# Mutating a minibinder against a bacterial phosphoesterase

The target is a bacterial phosphoesterase.

Target sequence: MLLGVISDTHDQLPEAVARLFAGVDGILHAGDICSQGVLDRLAAIAPTTAVRGNNDWHLPHLPEVASLEVAGHRLWMIHNLAELHAEPAAAGVSCVVCGHTHRPLNERRGSILYFNPGAVGPRRGGRPRSVGLLHLENGTVRGEILPFTAPGDP

Starting binder sequence: MRITFVYVNFSPDTYQQALEELRALARQLSRRTGRPWRVRLVRDFRRRSRHSRRFDPRFELLPQ

This is the structural model for those sequences.
Amino acid sequence: MLLGVISDTHDQLPEAVARLFAGVDGILHAGDICSQGVLDRLAAIAPTTAVRGNNDWHLPHLPEVASLEVAGHRLWMIHNLAELHAEPAAAGVSCVVCGHTHRPLNERRGSILYFNPGAVGPRRGGRPRSVGLLHLENGTVRGEILPFTAPGDP
Amino acid sequence: MRITFVYVNFSPDTYQQALEELRALARQLSRRTGRPWRVRLVRDFRRRSRHSRRFDPRFELLPQ
Repeated sequence: MLLGVISDTHDQLPEAVARLFAGVDGILHAGDICSQGVLDRLAAIAPTTAVRGNNDWHLPHLPEVASLEVAGHRLWMIHNLAELHAEPAAAGVSCVVCGHTHRPLNERRGSILYFNPGAVGPRRGGRPRSVGLLHLENGTVRGEILPFTAPGDP
Repeated sequence: MRITFVYVNFSPDTYQQALEELRALARQLSRRTGRPWRVRLVRDFRRRSRHSRRFDPRFELLPQ
């Protein structure tokens, strides 16, 4: 199973995202979406699960946390990892998906993958835009960071 | 596959919109998987909030 992971779009969804997510079984949006239009465009690609970011006050219908049981794995998604107050290991979690920092994270801490796809919205600090993929296989979760450029980027 | 959504300090004013969005996702998952999916409310705290008008519901999307 293959999941597209995207975060911090801030009302931007460059065309490259549709190509990068071609063939995914689902999409996770880790928050700071800023418009329903971004969610609607992602849903046209694949079934999209989203959580609320700190800038999503116009989207009050979004949940704060999502827990997904998929392909034999449990994944948690929260926008700001610093706000996670439960122990992922105690809950049998394989992967924690987050956003907020605009910095890609693809790091295993014990048995748990901590994954931030980076940001899609306006570039900050010269960092490239990025999305992610999660590969859900027999007994493993593997993350992949996909940097990309959009029109107007250097 | 199961998806659980956790809402914190959820306003009753947005409940129906949230439910509509979850049902739309359930329909899309049903089309993609070939199995019916539905939304189930797991906890209902509409009357029990420290702030009197807020609650922390959980919804599950489940295949049938």

All structures and binding outcomes here are computed predictions, not experimental measurements.

## Step 1: Q28A

Q28, in the binder's first helix, hydrogen-bonds to the backbone of target A43 and rests against target P47. In terms of predicted binding, Q28A makes the binder inferior to the starting design, which is retained.

Alanine still reaches P47, but its methyl group cannot form the hydrogen bond. That loss may matter in this sequence, although contacts also shift elsewhere.

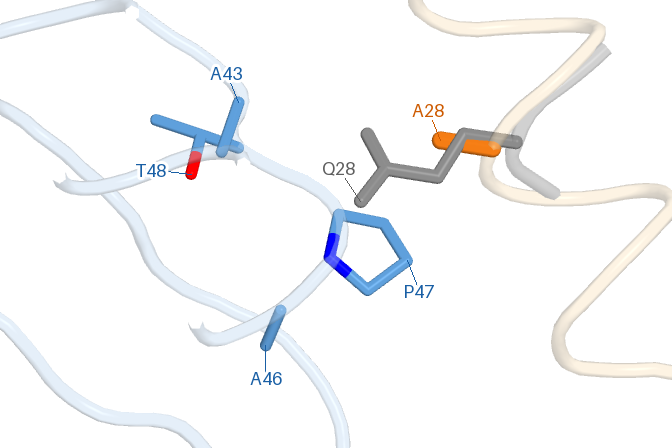
Q28A near target A43, A46 and P47, with the old side chain gray, the new one orange and target residues blue. Only one of the repeated predictions is pictured each time, with dashes for its possible hydrogen bonds; a bond that most other predictions lack is treated as absent in the text.

## Step 2: T4M and Y7W

In the binder's first strand, T4 pairs backbone to backbone with target S67, while Y7 lies against target L62 and P63. With T4M and Y7W, the binder is predicted to bind worse, and neither is kept.

M4 preserves the pairing. W7 keeps both neighbors and adds hydrogen bonds to the backbone of target H61 and L62. The contacts do not readily explain the decline, a reminder that extra hydrogen bonds need not improve a design.

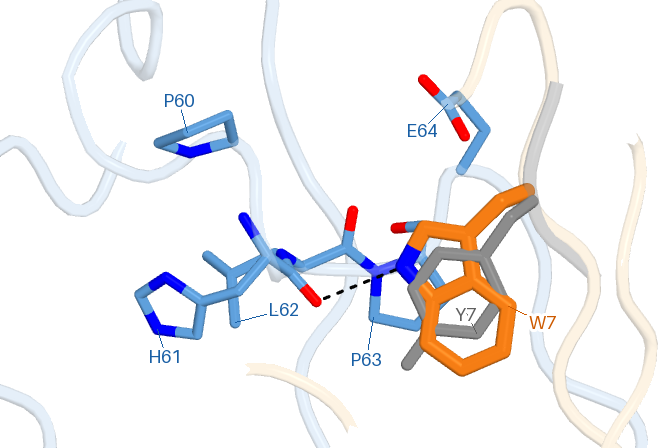
Y7W beside target H61, L62 and P63.

## Step 3: R2F, Q17L and L25K

Binder R2 pairs with and leans on target E69. In the helix, Q17 hydrogen-bonds to target H61, and L25 touches target P47. The R2F, Q17L and L25K mutations severely compromise predicted affinity and are dropped.

No reliable binding arrangement emerges. Plausible costs include removing a positive charge beside a glutamate, losing a hydrogen bond and putting a charge against a nonpolar proline ring, but they cannot be separated.

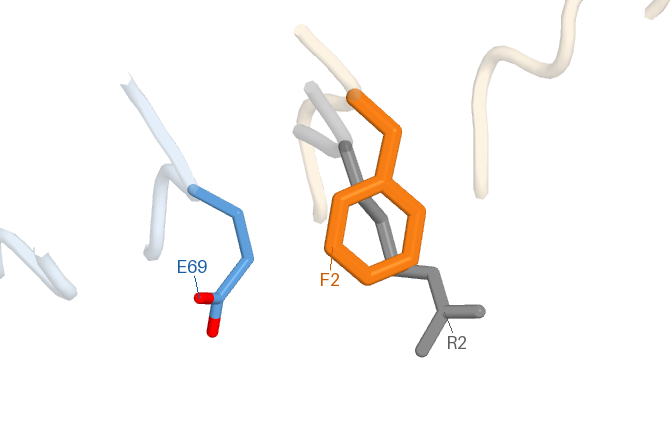
R2F beside target E69.

## Step 4: T4V

Binder T4 makes its strand contact with target S67 through the backbone. Taken on its own, T4V appears to strongly disfavor binding in the prediction, so the starting design stays.

The binder can no longer be placed with confidence. Valine resembles threonine in shape, with a methyl replacing the hydroxyl, and offers the same backbone groups. The contacts do not account for so large an effect.

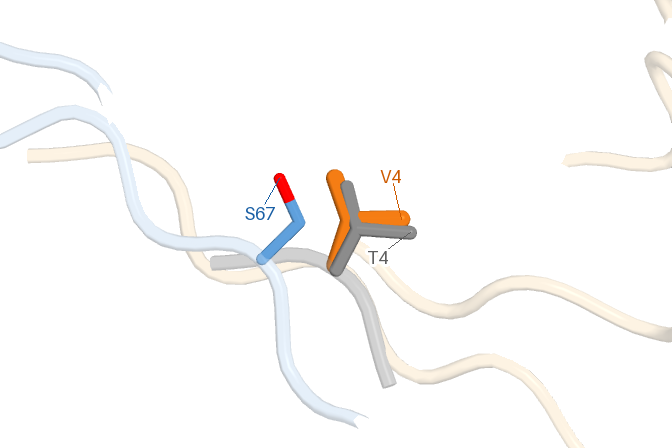
T4V opposite target S67.

## Step 5: T4V, Q17S and L25Q

Binder T4, Q17 and L25 meet target S67, H61 and P47, respectively. T4V, Q17S and L25Q presumably leave the binder far inferior to the best design so far in predicted binding, and are discarded.

The modelled complex is again uncertain. Serine may be too short to reach H61, and glutamine is a more polar partner for P47. However, T4V alone gives a similar outcome, so little can be inferred about the other two.

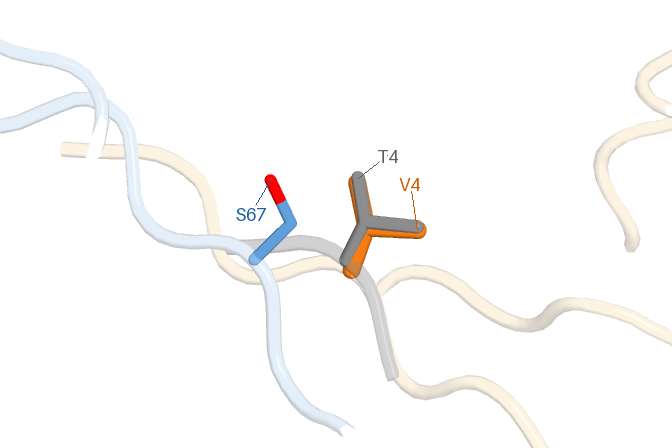
T4V with target S67.

## Step 6: V8K and Q17R

V8, in the loop after the binder's strand, touches target E64. Binder Q17 lies against target H61 and hydrogen-bonds to it. V8K and Q17R make the binder bind better in the model, and both are carried forward.

K8 stays against E64, R17 keeps both interactions with H61, and binder Y7 now touches H61 too. Lysine may complement the glutamate's negative charge, while arginine offers a long contact surface and hydrogen-bond donors. Either mutation could supply the gain.

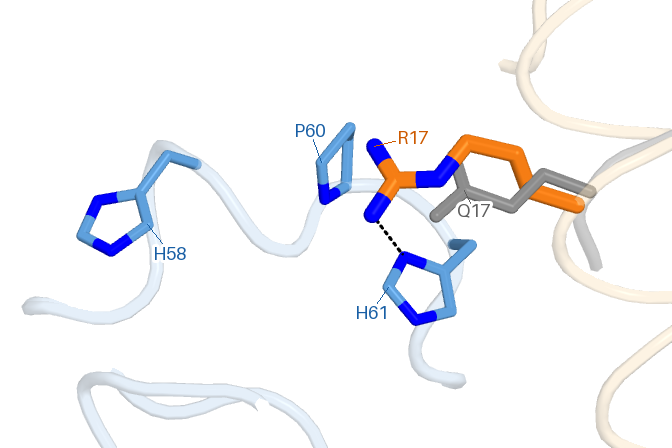
Q17R near target H58, P60 and H61.

## Step 7: T4L, V6L and Q28E

Binder T4 pairs with target S67, and V6 with target E64 and V65, also touching the V65 side chain. Binder Q28 hydrogen-bonds to the target's A43 backbone. The T4L, V6L and Q28E mutations lower predicted affinity, so the step 6 design stands.

The strand pairing survives, but L6 loses the side-chain contact with V65, and E28 retains only its contact with target P47. Charged glutamate cannot donate a hydrogen bond to a backbone carbonyl, which might contribute.

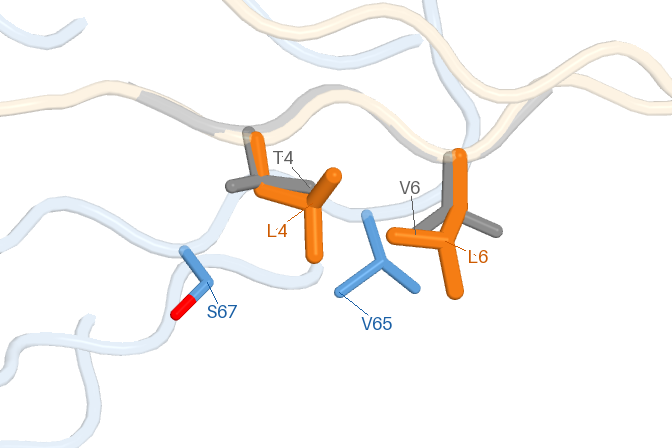
V6L and T4L opposite target V65 and S67.

## Step 8: R17G and A18H

Helix residues R17 and A18 of the binder both touch target H61, with R17 adding a hydrogen bond. Taken together, R17G and A18H appear highly unfavorable for predicted binding and are set aside.

There is no dependable pose to inspect. Glycine removes the arginine side chain and tends to destabilize helices, while histidine may crowd a space that alanine fits.

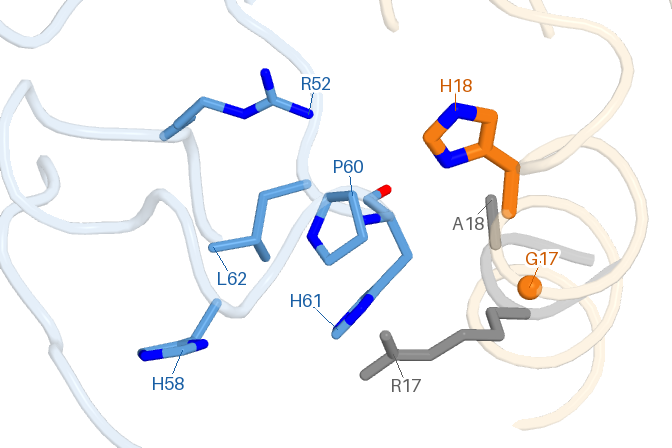
A18H and R17G near target P60, H61 and L62.

## Step 9: T4H and F5I

Binder T4 pairs with target S67, and the adjacent F5 sits against target T49 and P63. In computed binding, T4H and F5I leave the binder inferior to the best design so far, which is unchanged.

H4 maintains the pairing, while I5 touches only P63. Elsewhere, binder R17 gains a hydrogen bond to target Q36, and binder T14 loses contact with target H61. Isoleucine's branching near the backbone may fit poorly here, though H4 could equally be responsible.

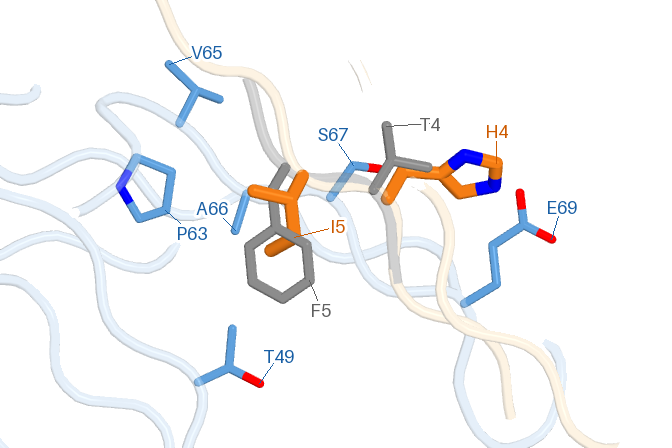
F5I and T4H near target T49, P63 and S67.

## Step 10: R2Q, F5M and A18F

Binder R2 contacts target E69, F5 contacts target T49 and P63, and A18 contacts target H61. R2Q, F5M and A18F are expected to make the binder bind much worse, and none is adopted.

The model finds no convincing placement. As in step 8, a bulky ring at binder position 18 might crowd H61, but the lost charge at position 2 or the flexible methionine could also matter.

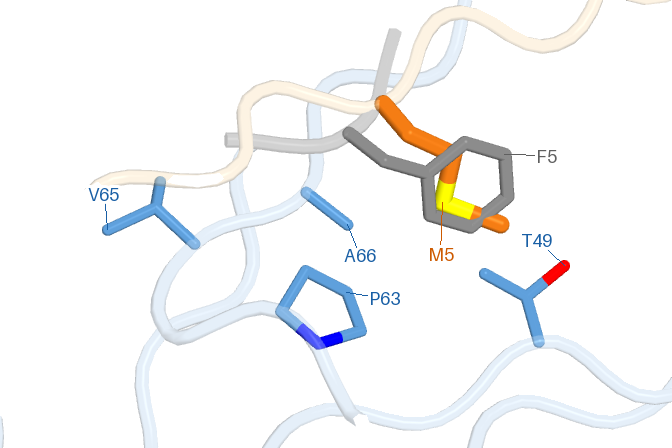
F5M near target T49, P63 and A66.

## Step 11: I3L, R17K and L29Q

Binder I3 rests on target L68, R17 hydrogen-bonds to target H61, and L29 lies against target P47. The I3L, R17K and L29Q mutations sharply reduce predicted affinity, leaving the step 6 design in place.

How this binder would dock is unresolved. L29Q is the largest chemical change and may weaken the nonpolar contact with P47. Yet leucine favors strands less than isoleucine, and lysine has fewer hydrogen-bonding options than arginine.

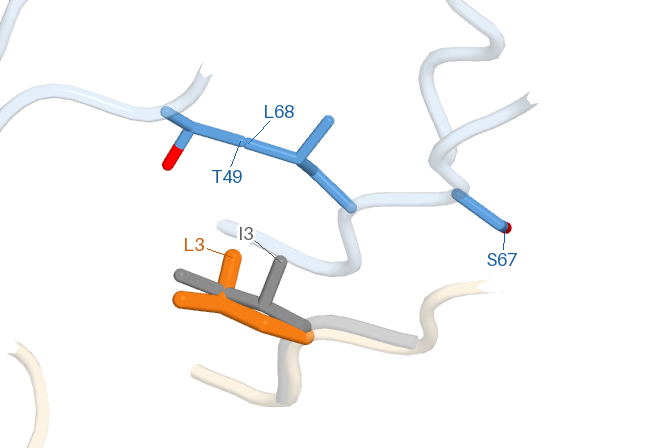
I3L near target T49, S67 and L68.

## Step 12: F5L, V6A and R32K

Binder F5 touches target T49 and P63, while V6 pairs with target E64 and V65 and leans on the latter. In the helix, binder R32 hydrogen-bonds to the backbone of target I45 and touches A46 and P47. As a set, F5L, V6A and R32K appear to favor predicted binding, and all three are kept.

L5 now lies against target P63 and A66. A6 preserves the backbone pairing without the V65 side-chain contact. K32 gives up the I45 hydrogen bond and sits against target D25 and P47. Leucine may fit its nonpolar neighbors better, and lysine may benefit from the aspartate's charge, but no mutation is isolated.

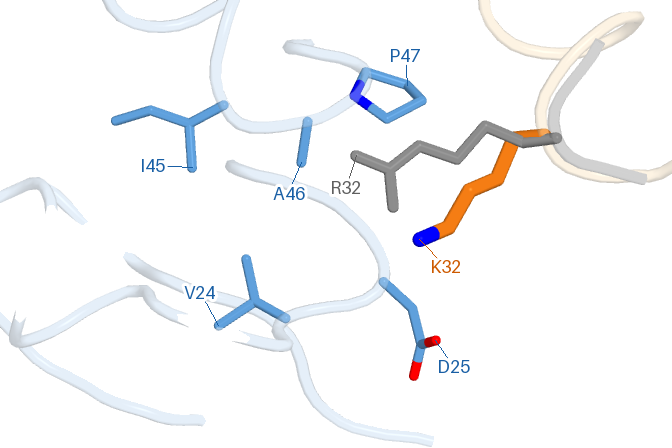
R32K near target D25, I45, A46 and P47.

## Step 13: L5R, A6L and E21D

Binder L5 touches target P63 and A66, and A6 pairs with target E64 and V65. In the helix, binder E21 hydrogen-bonds to target Q36 and lies against H61. L5R, A6L and E21D make the binder far inferior to the best design so far in predicted binding, so they are not retained.

No trustworthy complex results. Arginine brings a charge to a nonpolar patch, a likely penalty. Leucine also adds bulk to the strand, and the shorter aspartate may miss its partners.

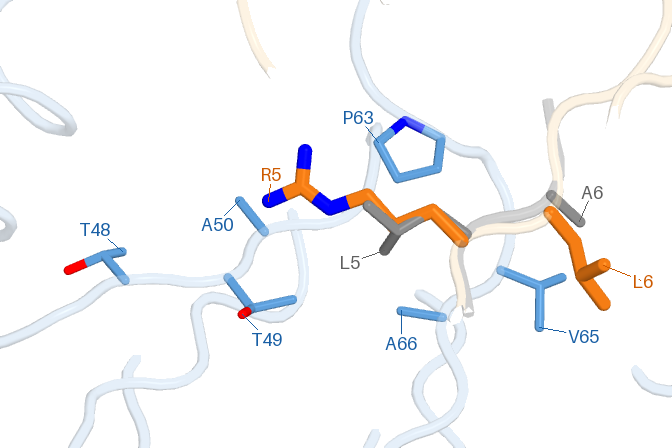
L5R and A6L near target P63, V65 and A66.

## Step 14: R2Y and Q28Y

Binder R2 pairs with and touches target E69, while Q28 meets the target's A43 backbone and P47. With R2Y and Q28Y, the binder is computed to bind far worse, and the step 12 design stays.

Its position on the target becomes uncertain. Every replacement of R2 accompanies a large decline, suggesting a useful positive charge near E69, although R2 never changes alone. Tyrosine may also be too bulky at position 28.

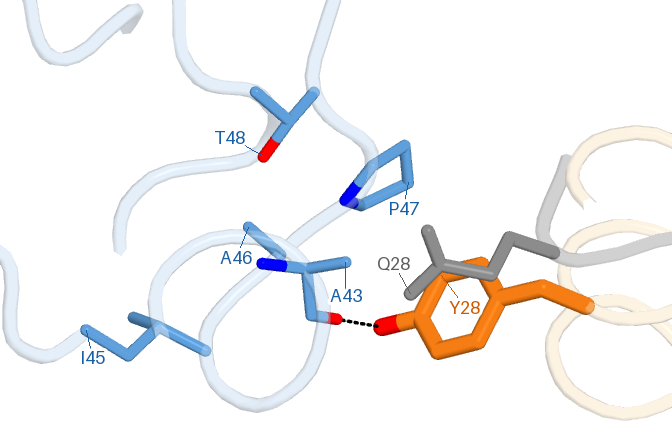
Q28Y near target A43, A46 and P47.

## Step 15: F10I

F10, in the loop leading to the binder's helix, rests against target H61. The F10I mutation boosts predicted affinity and is carried forward.

I10 only grazes target P60, so added contact does not explain the gain. The smaller side chain may let the loop or neighboring residues settle more comfortably around H61.

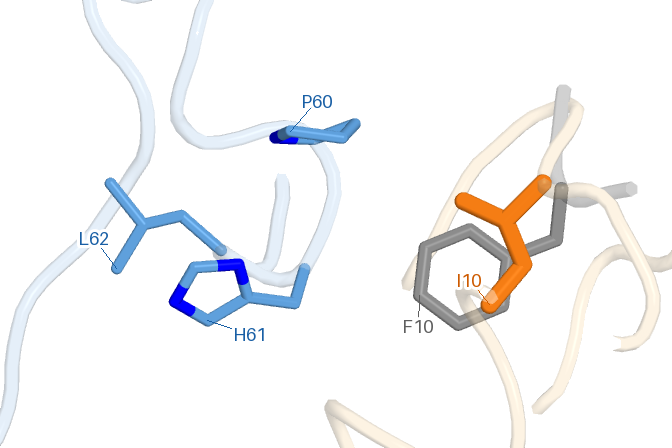
F10I near target P60, H61 and L62.

## Step 16: T4V and Q16R

Binder T4 pairs with target S67, whereas Q16, in the helix, has no lasting contact with the target. Together, T4V and Q16R appear binding-neutral in the prediction, and the step 15 design is retained.

V4 keeps the pairing, and R16 likewise finds no stable partner. The contrast with step 4 suggests that the effect of T4V depends on the surrounding sequence.

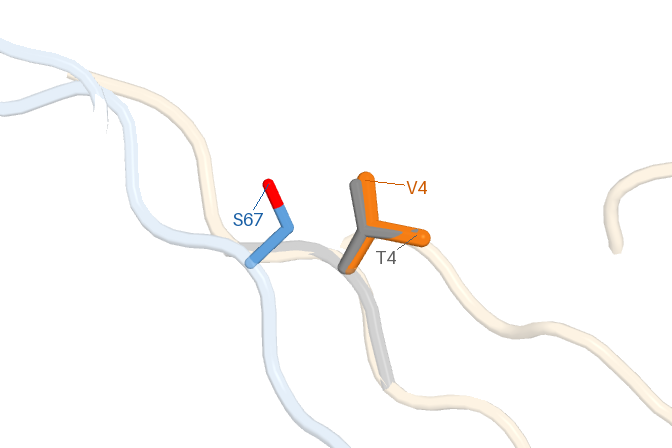
T4V next to target S67.

## Step 17: T4V and Q28A

Binder T4 pairs with target S67, and Q28 hydrogen-bonds to the target's A43 backbone while touching P47. In terms of predicted binding, T4V and Q28A leave the binder roughly on par with the best design so far, and neither is adopted.

V4 retains the pairing, while A28 keeps P47 but loses the hydrogen bond. Each mutation is predicted to harm the starting design, so the improved interface may be better able to absorb them.

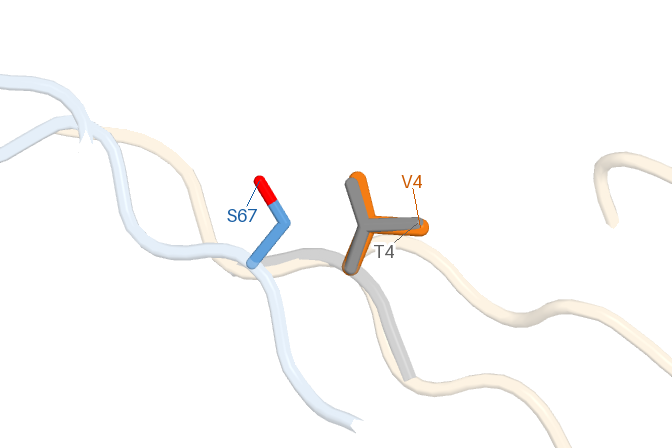
T4V across from target S67.

## The resulting design

The best design overall comes from step 15 and carries F5L, V6A, V8K, F10I, Q17R and R32K. It is predicted to bind far better than the start, with a confidently modelled interface.

Final binder sequence: MRITLAYKNISPDTYQRALEELRALARQLSRKTGRPWRVRLVRDFRRRSRHSRRFDPRFELLPQ

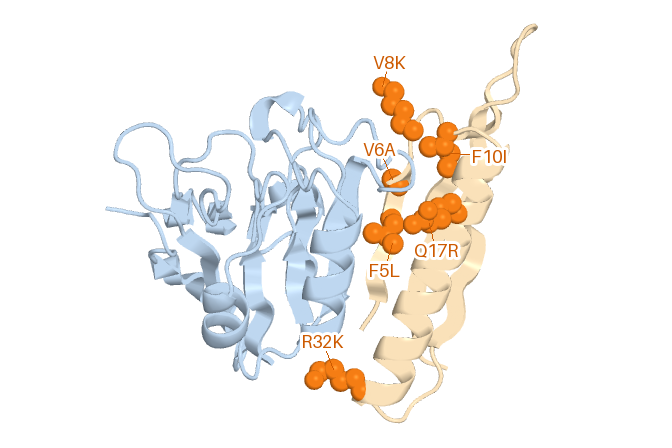
The whole final complex, with the target pale blue, the binder pale orange and the side chains that differ from the start as orange spheres.

## What the predictions favor

The predictions favor a binder strand whose positions 2, 4 and 6 pair with the backbone of target E69, S67, V65 and E64. Alanine suffices at position 6, and position 4 accepts threonine or, in the improved design, valine. Nonpolar binder residues M1, I3 and L5 cover target V70, L68 and the P63/A66 patch, with Y7 against target H61 to P63. Positive side chains at binder positions 2, 8 and 32 sit beside the acidic target residues E69, E64 and D25, though their individual contributions are untested.

Along the binder's helix, T14, R17, a small A18 and E21 surround target H61, and isoleucine is preferred to phenylalanine at nearby loop position 10. Binder L25 and L29 give target P47 nonpolar partners. Q28 adds a hydrogen bond to the target's A43 backbone that appears dispensable in the improved design.

The predictions argue against replacing binder R2, enlarging position 18, shortening position 17, or putting polar or charged side chains at positions 5, 25 and 29. These cautions come from combined mutations, so each is tentative.